# Mutating an antibody Fv against a cyanobacterial thioredoxin family protein

The starting design is an antibody Fv set against a thioredoxin family protein from Cyanobacteriota, possibly a single domain of it. All complexes here are models, and the binding outcomes are computed from them, not measured.

Target: MENTTLIGRYAPDFELRGIDDSVHHLARYLEDLKLVGVVFMCNHCPYVGMYLERLKTIQATFQAQGFTLVGINSNDATQFPEDSFDQMKIFAAERQLNFPYLRDDTQDVARSFHAEKTPQVFLINHQSVICYGGGIDDDPQNGSTIPHRYLEDAILEILRGKAVSVTSGPAVGCSIKWRT

Starting design: VH: DVQLQESGPSLVKPSQTLSLTCSVTGDSVSEDIWSWIRKFPGNRLEYMGYVNDVGHTYYNPSLKSRISITRDTSKNQYYLDLNSVTTEDTATYYCANIDIGYWGQGTLVTVSA VL: DIVLTQSPATLSVTPGNSVSLSCRASQSIYNYLHWYQQKSHESPRLLIKYAQFLESGIPSRFRGRGRGTRFRLSINSVETEDFGMYFCQQAYKLPYTFGGGTKLEIK

Structure prediction before any mutation:
């Protein structure tokens, strides 16, 4: 079995409509920011629900340092209408999402990132290079254990100009709902 | 497409361990969340816990340390062990992926001396 | 734990008439509410997920509504195959919880 990893490669560019009804370009984000975290997510995955507040905390913690998360919903909205663009707007308003949330209707962006899970994060530095790909941490239930904070640690390392020590933590999540 | 099937003993004596197997076809237990749910006489349903795609578990606090959920990805199966059972554990046990709505047929387990 | 209260406990109806079942949550669960049908000796069958979205293969006579703490399942023109138990389930916080059920029976 071959796992294809994009670590160290240039990120696929994308141009996607956001819930603000504007078009968002990865290249435009990278002109202005030091680091972008692309999060493949959906409205109703249990894992997205478990991690949502931690993702919002990461956004709030690092945004002033030239970082942003960019959420992408790639689920097939024909079979799963709860993931439609209109439902994304309702989700973001109710959950007070603090980062952009984009619709990948063709699923081309998810395929080009080789995304498999929601949530799954790819960190892209200002040189458009993928430096991290994987999960948020190893403690989805946010229990009493001491978690390995894969995503937060990678963000800190990149913003400090260091090499990422763990470039891929396991992505715990629901499978992306592909069109058939 | 996806099918789940419970198997194991239908009768367990008090203080013993109830052990059940869920066999999954049409999907992989190495992906998503796989749950155990039970239905008591009188139609009360209780969510017992899950094992996820990396082998981590959640257990309902109502079951305390009596429950264990494990998996074997090579057999595409996951398992329930419930220790120190009493007659109050008599129920129909279901395996399920409730995120996508697939449930097994259920297996009645009676705890009786 | 989030408590789901279903009412009525039993609903008797003549086929062809319409019915409505209620589920109330002890706290807001947004739209993280599923409806199941369970007939005797069968596993639960998912009808509606996230309060309003009909599962593939479920007849359009089933309709879900609600958000927050109050939810309803409606069945227009009940058919003989619709008799059985109906459960709501919240999928917002662990442990997930179920309502006590509504039995839909022929009158």
């Amino acid at each position: 079995m071959e796992n294809t990893t994009l670590i160290g490669r240039y990120a696929p560019d994308f141009e996607l409509r956001g819930i603000d009804d504007s078009v968002h370009h990865l290249a435009r984000y990278l002109e202005d920011l030091k680091l972008v975290g692309v999060v493949f997510m959906c409205n109703h995955c249990p894992y997205v629900g478990m991690y949502l507040e931690r993702l919002k905390t990461i956004q709030a913690t690092f945004q002033a340092q030239g970082f942003t998360l960019v959420g992408i919903n790639s689920n097939d909205a024909t079979q799963f209408p709860e993931d439609s663009f209109d439902q994304m707007k309702i989700f973001a308003a109710e959950r007070q999402l603090n980062f952009p949330y984009l619709r990948d209707d063709t699923q081309d962006v998810a395929r080009s990132f080789h995304a498999e899970k929601t949530p799954q994060v790819f960190l892209i530095n200002h040189q458009s290079v993928i430096c991290y790909g994987g999960g948020i941490d190893d403690d989805p239930q946010n229990g009493s254990t001491i978690p390995h904070r894969y995503l937060e640690d990678a963000i800190l390392e990149i913003l400090r100009g260091k090499a990422v020590s763990v470039t891929s933590g396991p992505a715990v999540g629901c499978s992306i709902k592909w069109r058939t | 497409d996806v099918q789940l099937q419970e198997s194991g003993p239908s009768l367990v004596k008090p203080s013993q361990t109830l052990s059940l197997t869920c066999s999954v076809t049409g999907d992989s237990v190495s992906e998503d969340i796989w749950s155990w749910i039970r239905k008591f006489p009188g139609n009360r349903l209780e969510y017992m816990g899950y094992v996820n795609d990396v082998g981590h578990t959640y257990y309902n606090p109502s079951l305390k340390s009596r429950i264990s959920i494990t998996r074997d990805t090579s057999k595409n199966q996951y398992y329930l062990d419930l220790n120190s059972v009493t007659t109050e554990d008599t129920a129909t046990y279901y395996c399920a992926n409730i995120d996508i709505g697939y449930w097994g047929q259920g297996t009645l387990v009676t705890v009786s001396a | 734990d989030i408590v789901l209260t279903q009412s009525p406990a039993t609903l008797s109806v003549t086929p062809g008439n319409s019915v409505s079942l209620s589920c109330r949550a002890s706290q807001s669960i947004y739209n993280y509410l599923h409806w199941y049908q369970q007939k005797s000796h069968e596993s639960p069958r998912l009808l509606i997920k996230y309060a309003q979205f009909l599962e593939s293969g479920i007849p359009s006579r089933f309709r879900g509504r609600g958000r927050g703490t109050r939810f309803r399942l409606s069945i227009n023109s009940v058919e003989t195959e619709d008799f059985g138990m109906y459960f709501c389930q919240q999928a917002y916080k662990l442990p997930y919880t179920f309502g006590g059920g509504t039995k839909l029976e022929i009158k």

Numbering runs sequentially along each chain. Binder residues are marked VH or VL, and unmarked residues belong to the target.

VH uses CDR-H1 and CDR-H2 to meet helical P46, Y47 and M50 and loop residues including K117, Q141, V172 and S175. VL sets aromatic rings against H44, P81, E82 and R95, while its framework forms salt bridges with E82 and E94. Each candidate is made from, and compared with, the reference: the best design so far.

## 1. VL K49N/Y96M

Framework VL K49 forms a salt bridge with E82, and VL Y96 in CDR-L3 grazes P46. What happens with asparagine and methionine in their places?

Prediction: The candidate ranks far worse and is dropped. It has no reliably modeled position on the target, so new contacts cannot be read. Losing the charge pair may contribute, but neither mutation is tested alone.

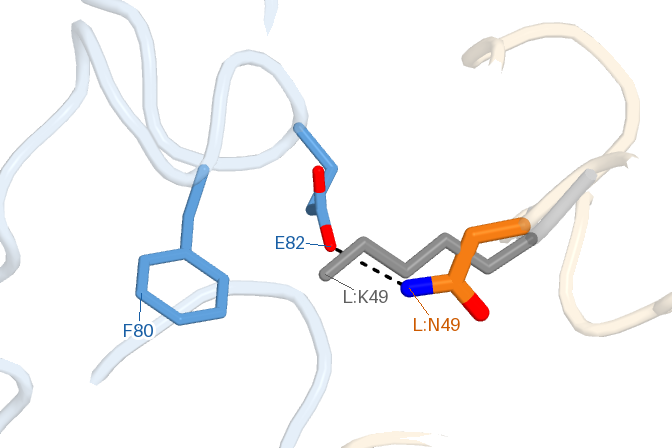
VL K49N near target F80 and E82, with the old side chain gray, the new one orange and target residues blue. Dashes in these pictures mark polar contacts in a single prediction; the text follows the consensus of the predictions, so the two can differ.

## 2. VH N52D/H56R

In CDR-H2, VH N52 hydrogen-bonds to Y47 and lies against it, while VH H56 touches D138 and bonds to its backbone. How do an acid and an arginine fare here?

Prediction: Binding is predicted to be much tighter, and this becomes the reference. VH D52 keeps the Y47 contacts and reaches V172, VH R56 rests on D138 without the backbone bond, and VH Y50 now touches and hydrogen-bonds to Y47. A better hold on Y47 may explain the gain, which belongs to the pair.

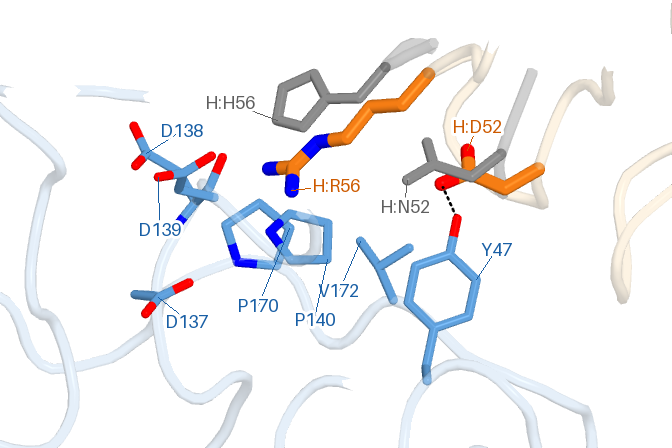
VH N52D/H56R with target Y47, D138 and V172 among the surrounding residues.

## 3. VH E31D/VL Y50N

VH E31 in CDR-H1 hydrogen-bonds to S175. VL Y50 in CDR-L2 covers H44 and E82 and bonds to the H44 backbone. What do smaller polar residues do?

Prediction: The pair is predicted to impair binding and is discarded. VH D31 pairs with K117 and VL N50 hydrogen-bonds to E82, but both VL N50 and VL Y32 lack packing with H44. The new polar links probably cannot replace that aromatic cover.

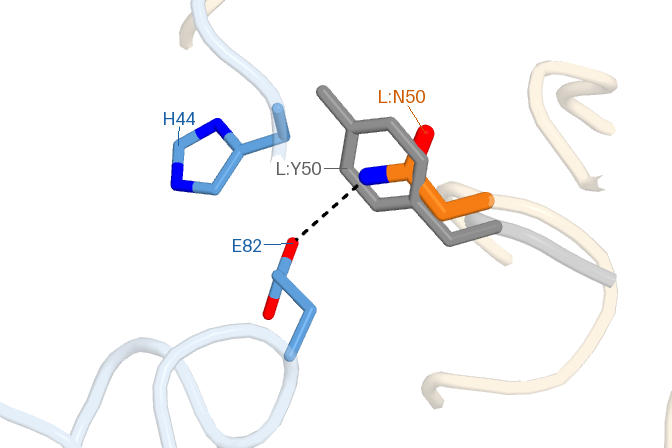
VL Y50N beside target H44 and E82.

## 4. VH V54D/I100Y

VH V54 in CDR-H2 lies against V172, and VH I100 in CDR-H3 brushes K177. What follows from an acid at the first and a ring at the second?

Prediction: The change is computed to be favorable and becomes the reference. VH D54 forms a salt bridge with K117, VH Y100 meets F80, and VH R56 settles against V172. Charge pairing and aromatic contact plausibly outweigh the lost hydrogen bonds from VH D32 to the S175 backbone and VH Y50 to Q141.

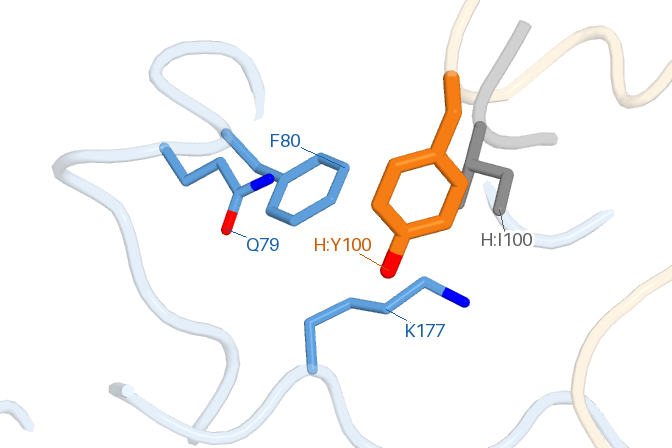
VH I100Y with target Q79, F80 and K177.

## 5. VH I33L/D52E

VH I33 in CDR-H1 lightly contacts P46, Y47 and C174, while VH D52 touches and hydrogen-bonds to Y47. How does the complex respond to an isomer and a longer acid?

Prediction: The candidate ranks worse, so the reference stays. VH L33 sits against P46 and VH E52 retains the Y47 contacts, but VH D54 loses its bridge to K117. The longer acid may shift CDR-H2, although leucine could also be responsible.

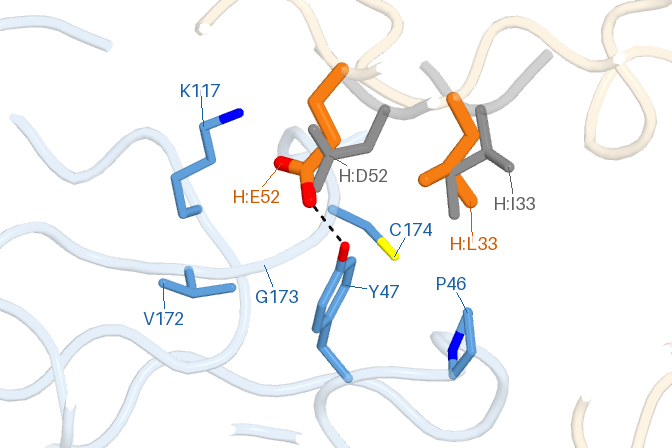
VH I33L/D52E near target P46, Y47, K117 and V172 to C174.

## 6. VH R56V/VL Q52N

VH R56 rests on V172, and VL Q52 in CDR-L2 skims Q87. What comes of shortening both?

Prediction: Weaker binding is predicted, and neither mutation is kept. VH V56 only grazes Y47 and V172, and VL N52 makes no lasting target contact. Valine may lack arginine's reach and its charge, which could suit the nearby D138.

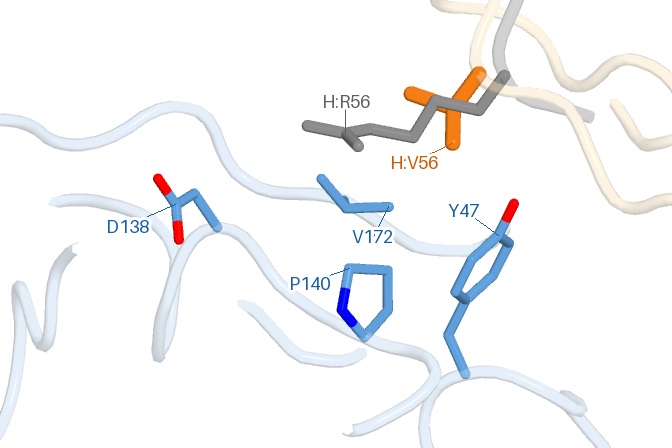
VH R56V with target Y47, D138, P140 and V172.

## 7. VH S30E/Y50F

VH S30 in CDR-H1 has no persistent target contact. VH Y50 in CDR-H2 lies against Y47 and hydrogen-bonds to it. What is the effect of adding an acid and removing the hydroxyl?

Prediction: The candidate ranks about level, and the reference stands. VH E30 stays off the target, VH F50 keeps the ring contact, and VH Y58 gains packing with Q141. The hydroxyl appears dispensable, unless other changes offset its loss.

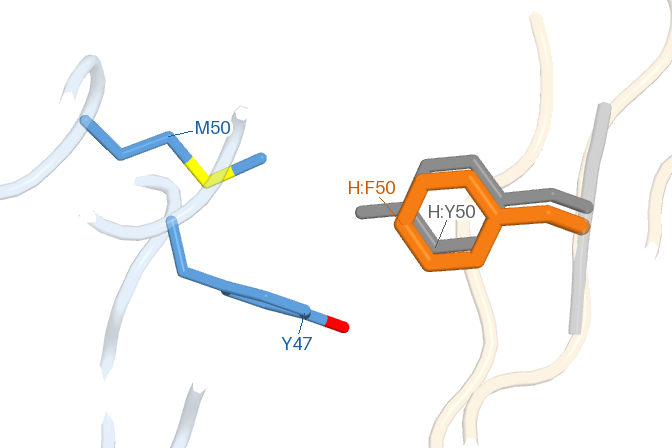
VH Y50F beside target Y47 and M50.

## 8. VH R56K/D99S

VH R56 contacts V172, and VH D99 in CDR-H3 lightly touches F80 and K177. How do lysine and serine compare?

Prediction: These mutations are predicted to destabilize the complex and are dropped. VH K56 just reaches D138, VH S99 loses steady contact, and VH D54 trades its K117 bridge for contact with V172. Positive charge alone may not replace arginine, though serine could share the blame.

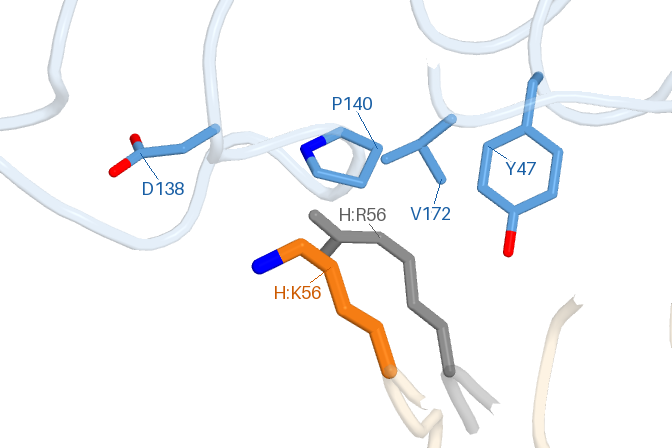
VH R56K with target Y47, D138, P140 and V172.

## 9. VH R56I/VL Y30K

VH R56 lies on V172, while VL Y30 in CDR-L1 lies along helical E94 and R95. What do isoleucine and lysine bring?

Prediction: The result is computed to be strongly unfavorable, leaving the reference in place. The model gives no dependable binding arrangement, so contacts cannot explain it. Lysine might suit E94, but it could repel R95 and lacks tyrosine's flat surface.

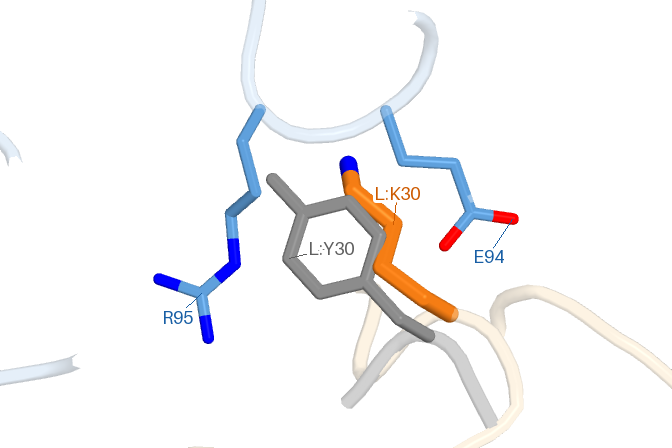
VL Y30K near target E94 and R95.

## 10. VH Y58E/Y100A

VH Y58 in CDR-H2 brushes Q141, and VH Y100 sits against F80. What happens when glutamate and alanine replace these rings?

Prediction: Binding is predicted to be far weaker, and the candidate is discarded. VH E58 lies closer against Q141, but VH A100 has no lasting contact. Uncovering F80 is a likely cost, though the new acid may add to it.

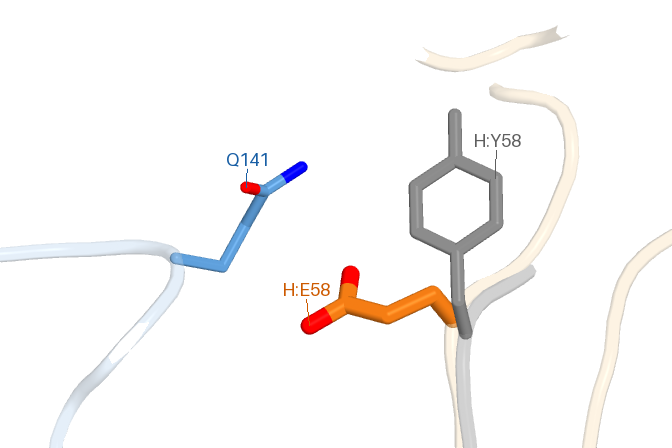
VH Y58E beside target Q141.

## 11. VH R56L/Y58N

VH R56 leans on V172, and VH Y58 grazes Q141. How does CDR-H2 fare with leucine and asparagine?

Prediction: The candidate ranks worse and is not kept. VH L56 preserves the V172 contact, while VH N58 skims M50 and Q141. These similar contacts do not explain the decline, which could reflect the lost charge or the lost ring.

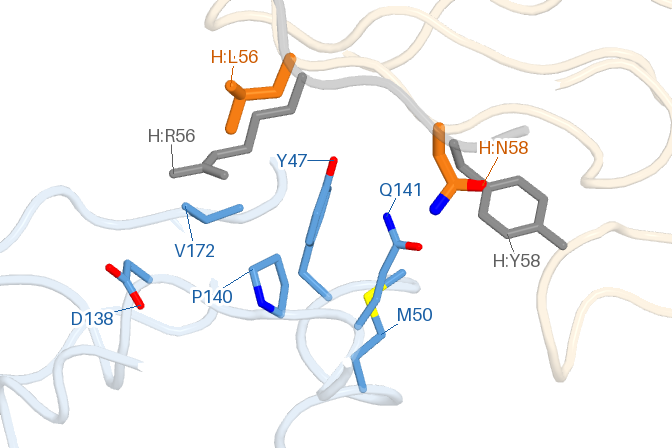
VH R56L/Y58N with target Y47, M50, D138, P140, Q141 and V172.

## 12. VH Y58N/VL Y50V

VH Y58 lightly meets Q141, and VL Y50 spans H44 and E82. What do an amide and a small branched residue do here?

Prediction: The pair is predicted to impair binding, so the reference holds. VH N58 still brushes Q141, while VL V50 touches E82 but leaves H44. As in candidate 3, a small residue seems unable to span both. However, VH Y58N also appears in candidate 11 and may carry its own cost.

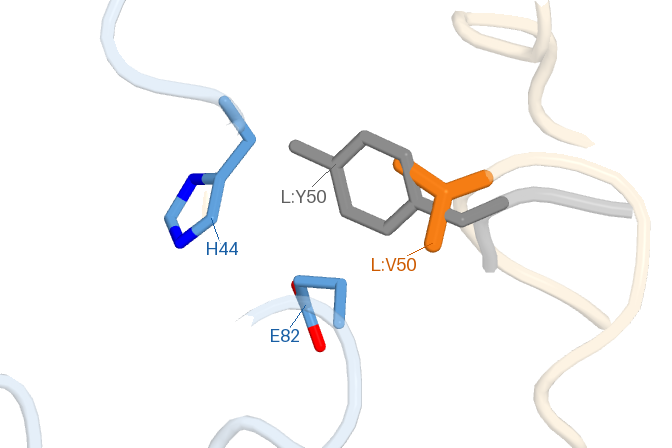
VL Y50V beside target H44 and E82.

## 13. VH D52S/VL Y32M

VH D52 touches and hydrogen-bonds to Y47. VL Y32 in CDR-L1 rests on H44 and bonds to R95 and the N43 backbone. What changes with serine and methionine?

Prediction: The complex is predicted to be greatly destabilized, and both mutations are dropped. VH S52 hardly reaches Y47, VL M32 keeps only the H44 contact, and the bridge from VH D54 to K117 disappears. Losing polar anchors on both chains is the likely cause.

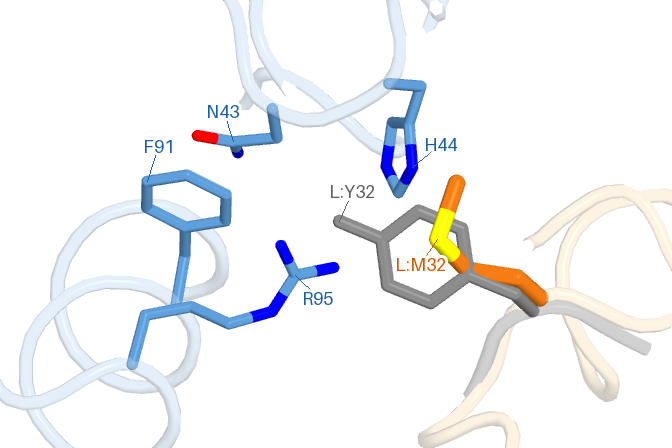
VL Y32M with target N43, H44, F91 and R95.

## 14. VH D53E/D99E

VH D53 in CDR-H2 forms a salt bridge with K117 and hydrogen-bonds to S175, while VH D99 grazes F80 and K177. What does lengthening each acid do?

Prediction: The candidate is predicted to bind more tightly and becomes the reference. VH E53 keeps its links, nestles against S175 and also bonds to its backbone. VH E99 now lies against F80. Extra reach with unchanged charge probably helps, at either position or both.

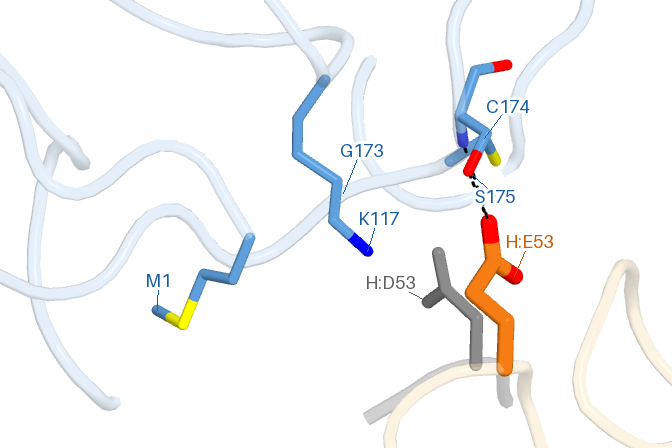
VH D53E with target M1, K117, G173, C174 and S175.

## 15. VL Q52E/Y92F

VL Q52 skims Q87, and VL Y92 in CDR-L3 skims R95. What follows from adding a charge and removing a hydroxyl?

Prediction: Computed binding is essentially unchanged, and the reference stays. Both new residues make the same light contacts, suggesting that these edge positions tolerate similarly shaped replacements.

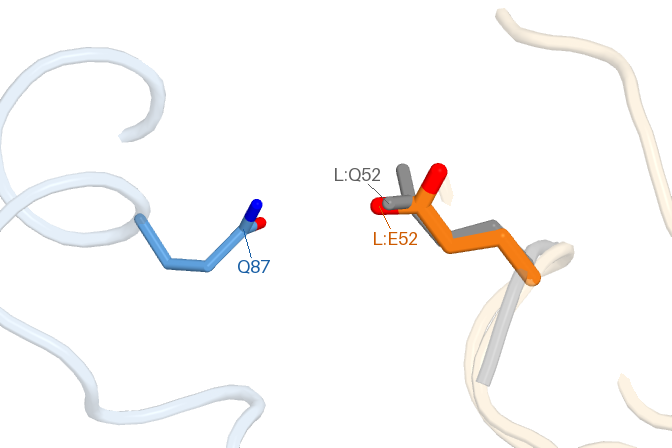
VL Q52E beside target Q87.

## What this target wants from a binder

Candidate 14 is the best overall, ranking far better than the start with a confidently modeled interface. It carries VH N52D/D53E/V54D/H56R/D99E/I100Y and the original VL.

Final design: VH: DVQLQESGPSLVKPSQTLSLTCSVTGDSVSEDIWSWIRKFPGNRLEYMGYVDEDGRTYYNPSLKSRISITRDTSKNQYYLDLNSVTTEDTATYYCANIEYGYWGQGTLVTVSA VL: DIVLTQSPATLSVTPGNSVSLSCRASQSIYNYLHWYQQKSHESPRLLIKYAQFLESGIPSRFRGRGRGTRFRLSINSVETEDFGMYFCQQAYKLPYTFGGGTKLEIK

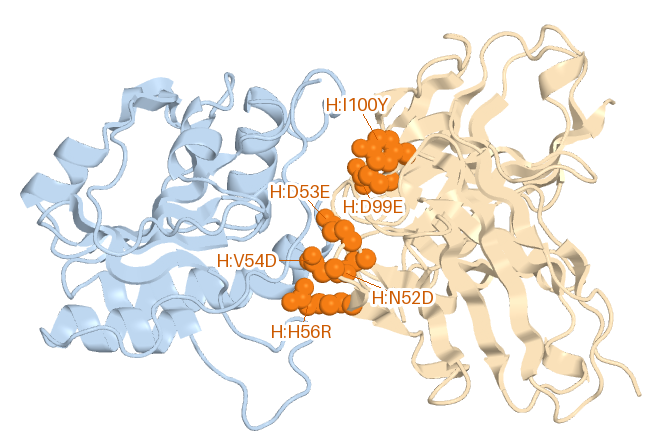
The final complex, with the target pale blue, the binder pale orange and side chains that differ from the start as orange spheres.

Because mutations came in pairs, single-position preferences are inferences. The predictions favor an acidic CDR-H2: VH D52 bonding to Y47, VH E53 reaching K117 and S175, and VH D54 also pairing with K117. They favor arginine at VH 56 against V172, a ring at VH 50 against Y47, and VH E99 and VH Y100 against F80.

On VL, they favor keeping tyrosines at 30, 32 and 50, facing the E94/R95 helix, N43 and H44, and keeping the salt bridge from VL K49 to E82. VL F53 and VL R67 also contact the target but were never varied.

The predictions argue against replacing the contacting tyrosines or VH Y58 with nonaromatic residues, putting lysine or aliphatic residues at VH 56, and using serine or glutamate at VH 52, where both accompanied the loss of the salt bridge from VH D54 to K117.